Designing a minibinder against a MarR family regulator

The starting design is a 63-residue minibinder that lays two helices against a helical surface of its target, a DNA-binding MarR family transcriptional regulator from Actinomycetes.

Target: MTSTRDELTGEIQQRLIRFIAEVVLYNQAVSAKVGLGASDSQFMTLLQTYGPLTPRQLAEHTGLTSGTVTGVIDRLESHGFVTRKPDPGDRRKVVVTPSMEAIQEKLVPLYADQGAQMQQLLATRSVDELRVILAFLTDSVDNAVAPD

Starting design: MTSIEFLKELLRFVKSLRENSKSLAENETDKDKAKELRMQELQYAQAAVGLENMIMGAEEKEQ

Structure prediction before any mutation:
Amino acid sequence: MTSTRDELTGEIQQRLIRFIAEVVLYNQAVSAKVGLGASDSQFMTLLQTYGPLTPRQLAEHTGLTSGTVTGVIDRLESHGFVTRKPDPGDRRKVVVTPSMEAIQEKLVPLYADQGAQMQQLLATRSVDELRVILAFLTDSVDNAVAPD
Amino acid sequence: MTSIEFLKELLRFVKSLRENSKSLAENETDKDKAKELRMQELQYAQAAVGLENMIMGAEEKEQ
């Protein structure tokens, strides 16, 4: 027999997993609007998260073959989202650099409708409901990040 | 609470999940389990970037 607490805890966990997956799927839908696929979206994520990376580092992060990595980089470069630059430490190596200008001009505007939808959802909540949601998010960060 | 403030709190939460998965993967000795943790880290990173782009889009509209 499950308690109400166990049922709500399970539902919250499943909703969090679904929320993460929905954001990832939304990123892929936005990428498709500008001619990019799922692997292209993953590479842009890595470059936006970690800064410029070599093709070897991209392969290591994704588990993709060198041929597939080259194909993704070529596609991103042809769409203007990355450039290849010589590695300052070894001119035979290249560093794949994201174009923050292209991201701001081509990708970011496609996310604006999602922000408006979030505003509408928040507007339907009472002040007390908002306080509970905010407390959960605040506590989760404090507990999830282990202090040294 | 504005939608931008809410999105920023969600971003902080998702970033904490990403860092936790990264830390678990770095300390994991089982290669298959470590690979699963790095894939989870990538999914959280994808969610974080999506939220960052949503915040930037919302901030431009408020101008």
């Amino acid at each position: 027999m499950t308690s109400t607490r166990d049922e709500l805890t399970g539902e919250i966990q499943q909703r969090l997993i679904r929320f993460i997956a929905e954001v990832v799927l939304y990123n892929q839908a936005v990428s498709a609007k500008v001619g990019l696929g799922a692997s292209d979206s993953q590479f842009m994520t890595l470059l936006q998260t970690y800064g410029p990376l070599t093709p070897r580092q991209l392969a290591e992060h994704t588990g993709l073959t060198s041929g597939t990595v080259t194909g993704v980089i070529d596609r991103l470069e042809s769409h203007g989202f990355v450039t290849r630059k010589p590695d300052p430490g070894d001119r035979r190596k290249v560093v794949v650099t994201p174009s923050m200008e292209a991201i701001q001009e081509k990708l970011v505007p496609l996310y604006a409708d999602q922000g408006a939808q979030m505003q509408q959802l928040l507007a339907t909540r009472s002040v007390d409901e908002l306080r509970v949601i905010l407390a959960f998010l605040t506590d989760s960060v404090d507990n999830a990040v282990a202090p040294d | 609470m504005t939608s931008i403030e809410f999105l920023k709190e969600l971003l902080r939460f998702v970033k904490s999940l990403r860092e936790n998965s990264k830390s678990l993967a770095e300390n994991e000795t089982d290669k298959d389990k470590a690979k699963e943790l790095r894939m989870q880290e990538l999914q959280y990173a994808q969610a974080a970037v999506g939220l960052e782009n949503m915040i930037m889009g919302a901030e431009e509209k408020e101008q």

The binder's first helix sets F6, L10, F13 and V14 against a hydrophobic patch that includes target L16, F19, I20, M118, L122 and L137. Its second helix runs past target V23, V24, T45, V108 and Y111. All structures and binding effects here are inferred by computation, and none has been measured. Each step makes substitutions in the template, the best design so far, and is judged against it.

1. Q: Binder A47, in the second helix, touches target I20 and V23. What does A47->Y do?

A: It is predicted to be severely damaging. The binder can no longer be placed reliably, so no new contacts can be described. This hydrophobic spot may be unable to accommodate a long ring tipped with a polar hydroxyl. The substitution is dropped.

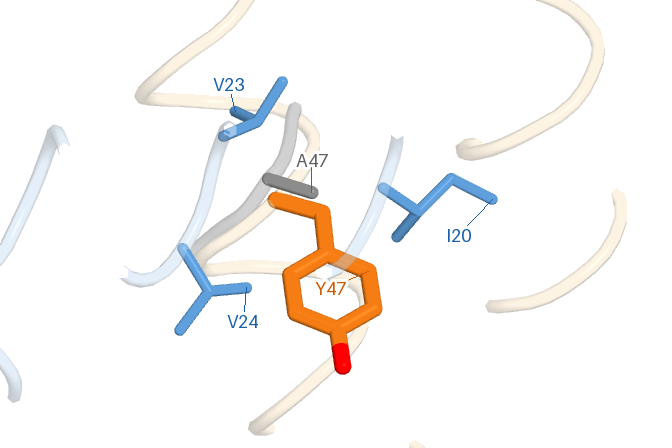
A47->Y near target I20, V23 and V24, with the old side chain in gray, the new one in orange and target residues in blue. In every panel, a dashed line is a polar contact in that particular model; the text goes by what most predictions agree on, which may be fewer bonds.

2. Q: Binder E9, in the first helix, lies against target L134. How does E9->Q fare?

A: It is predicted to be tolerated, with no gain, and the template stands. Q9 keeps L134 and also reaches target L137. Both side chains can offer a leucine the same nonpolar stem, which suggests the charge matters little.

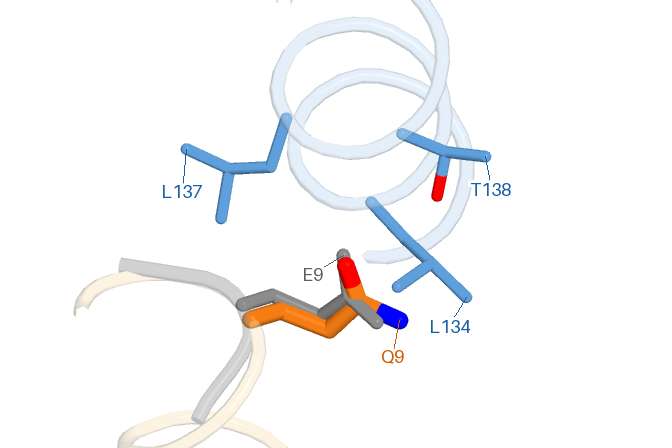
E9->Q beside target L134, L137 and T138.

3. Q: In the binder's second helix, N53 touches target V108 and Y111, and M56 touches V108. What follows from N53->D with M56->L?

A: The modelled interaction stays about as strong, and neither substitution is kept. D53 and L56 retain the same partners, perhaps because aspartate preserves the shape of asparagine and leucine the hydrophobic character of methionine.

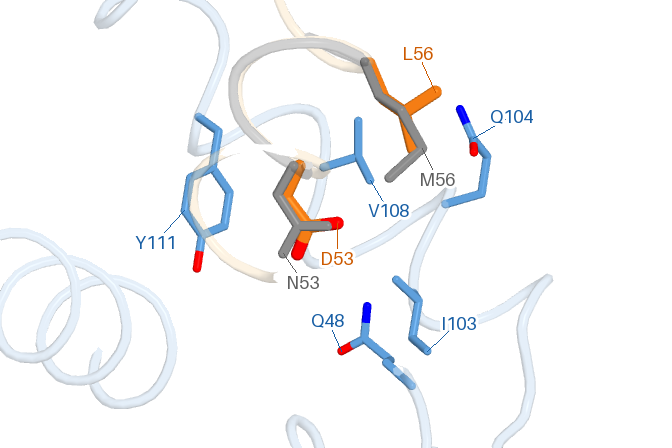
N53->D and M56->L with target Q48, I103, Q104, V108 and Y111.

4. Q: Binder A47 still sits against target I20 and V23. What happens with A47->T?

A: Predicted binding is essentially unchanged, so alanine stays. T47 keeps both contacts, adds target F19 and hydrogen bonds to the backbone of I20. That bond may only repay the cost of burying a hydroxyl.

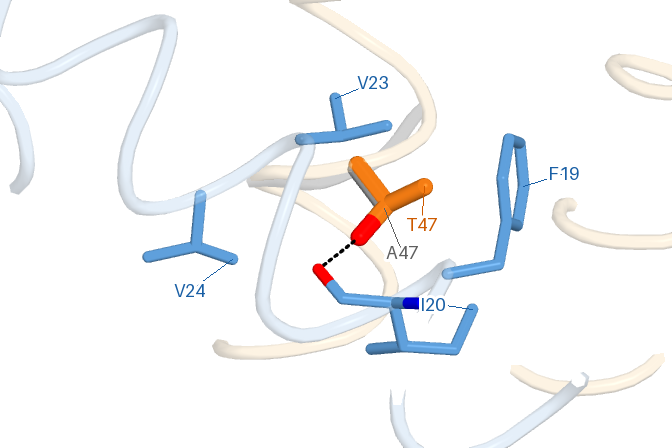
A47->T among target F19, I20, V23 and V24.

5. Q: Binder M1, in the N-terminal loop, touches target L130, while A47 meets target I20 and V23. What is the effect of M1->S with A47->F?

A: The pair is predicted to be tolerated, without displacing the template. S1 has no lasting contact, and F47 nestles against target F19, I20 and V23. Elsewhere, binder R18 gains target T49 and binder F13 loses target L16, among other shifts. A ring evidently can fit at 47, which points to the hydroxyl as the trouble in step 1, although M1->S blurs the comparison.

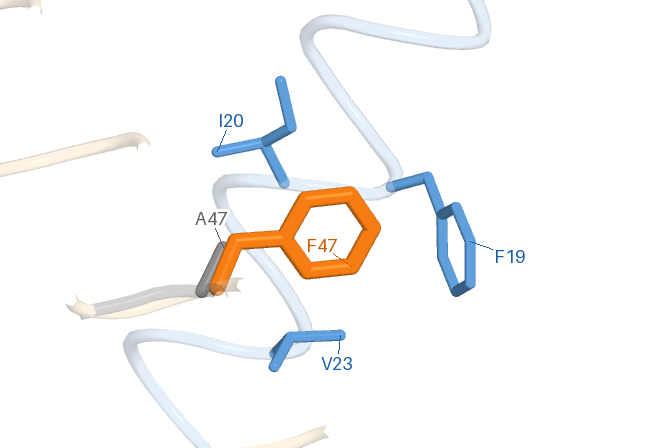
A47->F among target F19, I20 and V23.

6. Q: Binder N53 rests on target V108 and Y111. What does N53->L do?

A: The modelled interface improves, and this design becomes the template. L53 contacts only Y111, so the benefit does not come from extra partners. Leucine probably makes a better nonpolar match for the tyrosine ring, and it also favors a helix more than asparagine does.

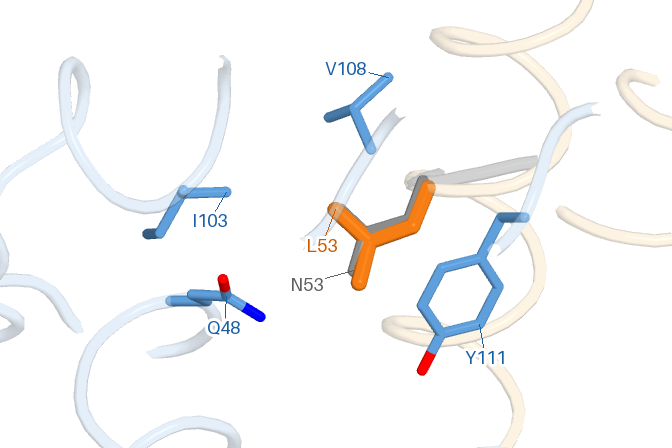
N53->L with target Q48, I103, V108 and Y111.

7. Q: Binder L10, in the first helix, touches target F19, and binder E41, in the second, hydrogen bonds to target Y50. How do L10->M and E41->R fare together?

A: The modelled interface holds level, and the template is unchanged. M10 touches F19 and adds target L137, R41 keeps the bond to Y50, and binder V14 loses target I20. A tyrosine hydroxyl can donate or accept a hydrogen bond, which may be why either charge serves at 41.

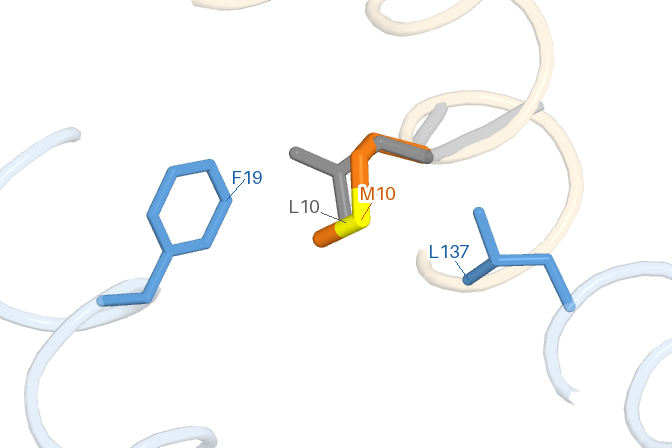
L10->M next to target F19 and L137.

8. Q: Binder L53 leans on target Y111. What comes of L53->Q?

A: It is predicted to weaken binding sharply, so leucine remains. Q53 still touches Y111 and forms a hydrogen bond to target Q48, while binder Q43 loses target I20. The new bond apparently cannot make up for placing a polar amide where leucine's hydrocarbon tip meets the ring.

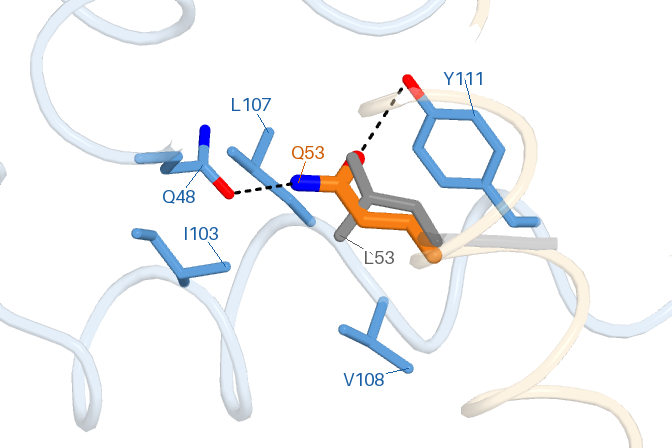
L53->Q with target Q48, I103, L107, V108 and Y111.

9. Q: In the template, binder R18 in the first helix touches target T49, and L53 touches target Y111. What do R18->P and L53->I do?

A: The modelled interaction gets much weaker, and both are discarded. P18 makes no stable contact, while I53 spreads across target I103, L107, V108 and Y111. Some contacts appear elsewhere, but binder E60 loses its hydrogen bond to target Q104, and binder K61 loses target A112 and its salt bridge with target D113. Proline may disrupt the first helix, or isoleucine may shift the second, and this step cannot separate the two.

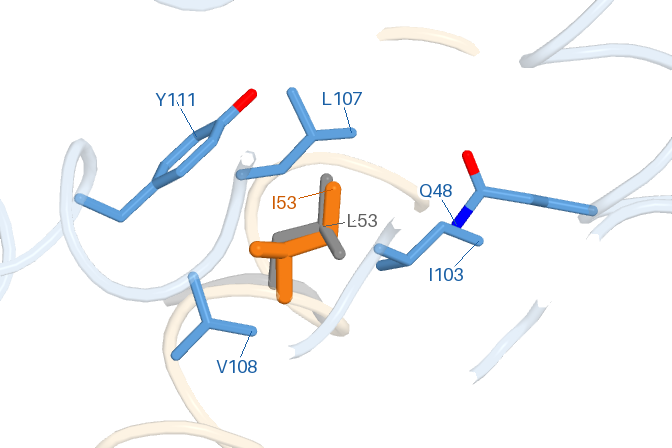
L53->I with target Q48, I103, L107, V108 and Y111.

10. Q: Binder S3, at the start of the first helix, touches target M118 and Q119 in the template. What is the result of S3->F?

A: It is predicted to diminish binding and is not retained. F3 adds target G115 and L122, but binder M1, F6 and Q43 lose target L130, I133 and I20, respectively. The large ring may push the end of the helix out of position.

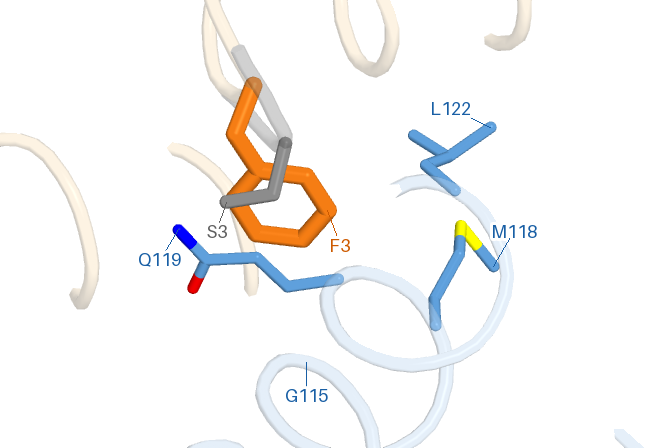
S3->F against target G115, M118, Q119 and L122.

11. Q: Binder L53 touches target Y111, and binder E60, further along the second helix, hydrogen bonds to target Q104. What about L53->V with E60->D?

A: The modelled interface deteriorates greatly, so the template stays. V53 touches target L107, V108 and Y111, and D60 keeps the bond to Q104, but binder V14, Q43 and A47 all lose target I20. The shorter side chains may tilt the binder away from that residue, though neither substitution can be blamed alone.

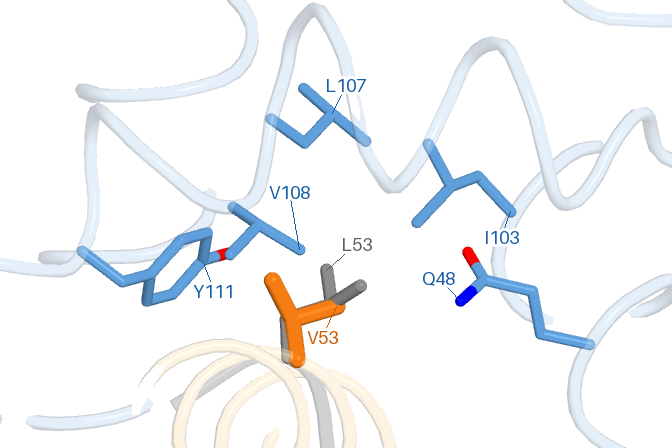
L53->V with target Q48, I103, L107, V108 and Y111.

12. Q: Binder S3 lies by target M118 and Q119. What does S3->V do?

A: It is predicted to be neutral and is not adopted at this step. V3 keeps both partners and adds target L122, while binder R12 loses target V141. Valine seems compact enough to fit without the penalty of phenylalanine.

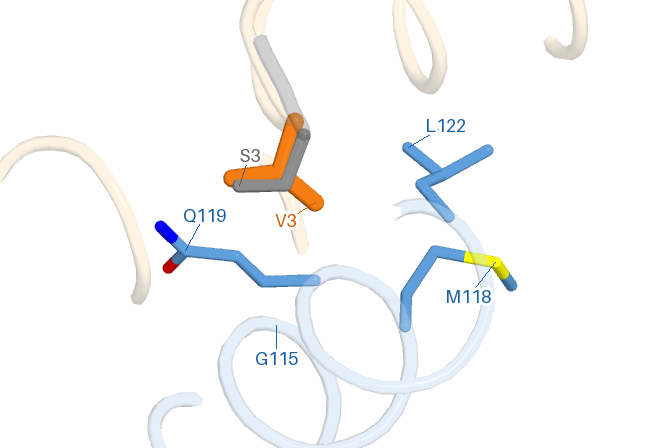
S3->V against target G115, M118, Q119 and L122.

13. Q: Binder S3 touches target M118 and Q119, and binder E41 bonds to target Y50. How do S3->L and E41->Y perform?

A: The modelled interaction gets weaker, and the pair is set aside. L3 adds target G115, and Y41 rests against Y50 while keeping the hydrogen bond. However, binder F6, V14 and L42 lose target I133, I20 and L46, respectively. The loss of I133 echoes step 10 and hints at crowding from position 3, but Y41 could also contribute.

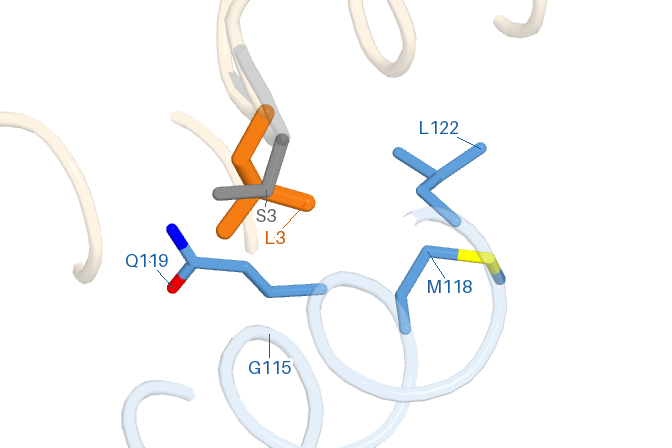
S3->L against target G115, M118, Q119 and L122.

14. Q: Binder S3 meets target M118 and Q119, and binder L42, in the second helix, touches target L46. What happens with S3->V and L42->F?

A: The pair is predicted to boost binding, and both enter the template. V3 again adds target L122, and F42 covers target Q42, T45 and L46. Since S3->V alone is neutral in step 12, the gain probably comes from F42, by itself or in concert with V3. Its flat ring likely buries more of the target helix than leucine can.

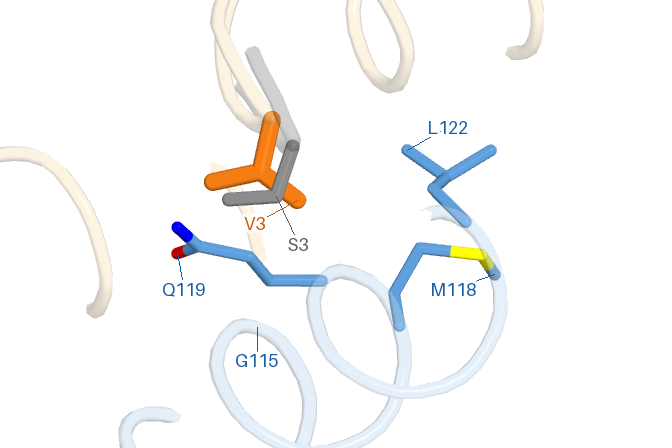
S3->V against target G115, M118, Q119 and L122.

15. Q: Binder K61, at the end of the second helix, touches target A112 and forms a salt bridge with target D113. What does K61->I do?

A: Predicted binding hardly moves, and lysine stays. I61 keeps A112 but cannot form the salt bridge, and binder F13 loses target F136. A charge pair near the chain end is probably exposed to water and worth little.

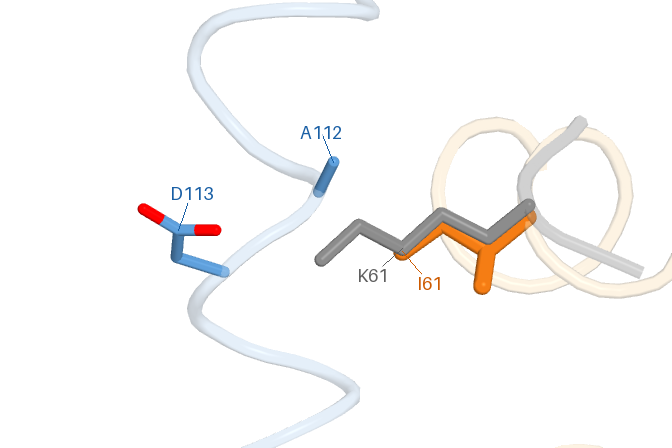
K61->I beside target A112 and D113.

16. Q: In the binder's first helix, F6 touches target M118, L122 and L137, and L7 touches M118. What follows from F6->H with L7->F?

A: The pair is predicted to be tolerated, leaving the template in place. H6 touches only target L130, while F7 covers target G115, M118 and L122. Nearby contacts rearrange, with binder V3 trading target M118 for A123. The new ring at 7 may take over part of the old ring's role at 6.

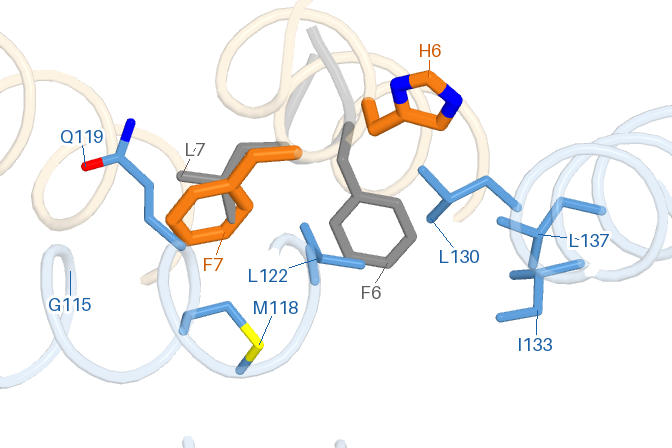
F6->H and L7->F with target G115, M118, Q119, L122, L130, I133 and L137.

The best design overall is the one from step 14, carrying S3->V, L42->F and N53->L. Its interface is modelled with confidence, and it is predicted to bind far better than the starting design.

Final design: MTVIEFLKELLRFVKSLRENSKSLAENETDKDKAKELRMQEFQYAQAAVGLELMIMGAEEKEQ

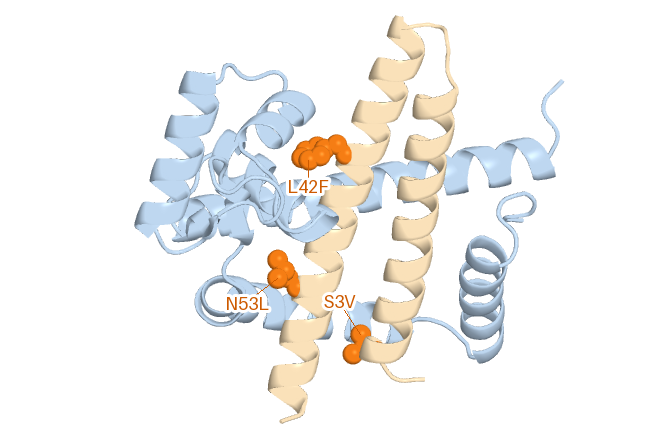
The final complex, with the target in pale blue, the binder in pale orange and the side chains that differ from the start as orange spheres.

For this target, the predictions favor well-fitted hydrophobic side chains on both binder helices. The gains lie on the second: leucine at 53 against target Y111 and, most likely, phenylalanine at 42 across target Q42, T45 and L46. On the first, binder F6, L7, L10, F13 and V14 cover the patch formed by target L16, F19, I20, M118, L122 and L137, although F13 and V14 are never varied. Position 3 suits a compact residue such as serine or valine, and alanine suffices at 47. Charge appears to matter little at binder positions 9, 41 and 61.

The predictions argue against tyrosine at 47, glutamine at 53 and phenylalanine at 3. Proline at 18, isoleucine or valine at 53, aspartate at 60, leucine at 3 and tyrosine at 41 are also suspect, but each appears only alongside another substitution. Extra contacts or a new hydrogen bond do not ensure stronger predicted binding, especially when the binder loses its hold elsewhere.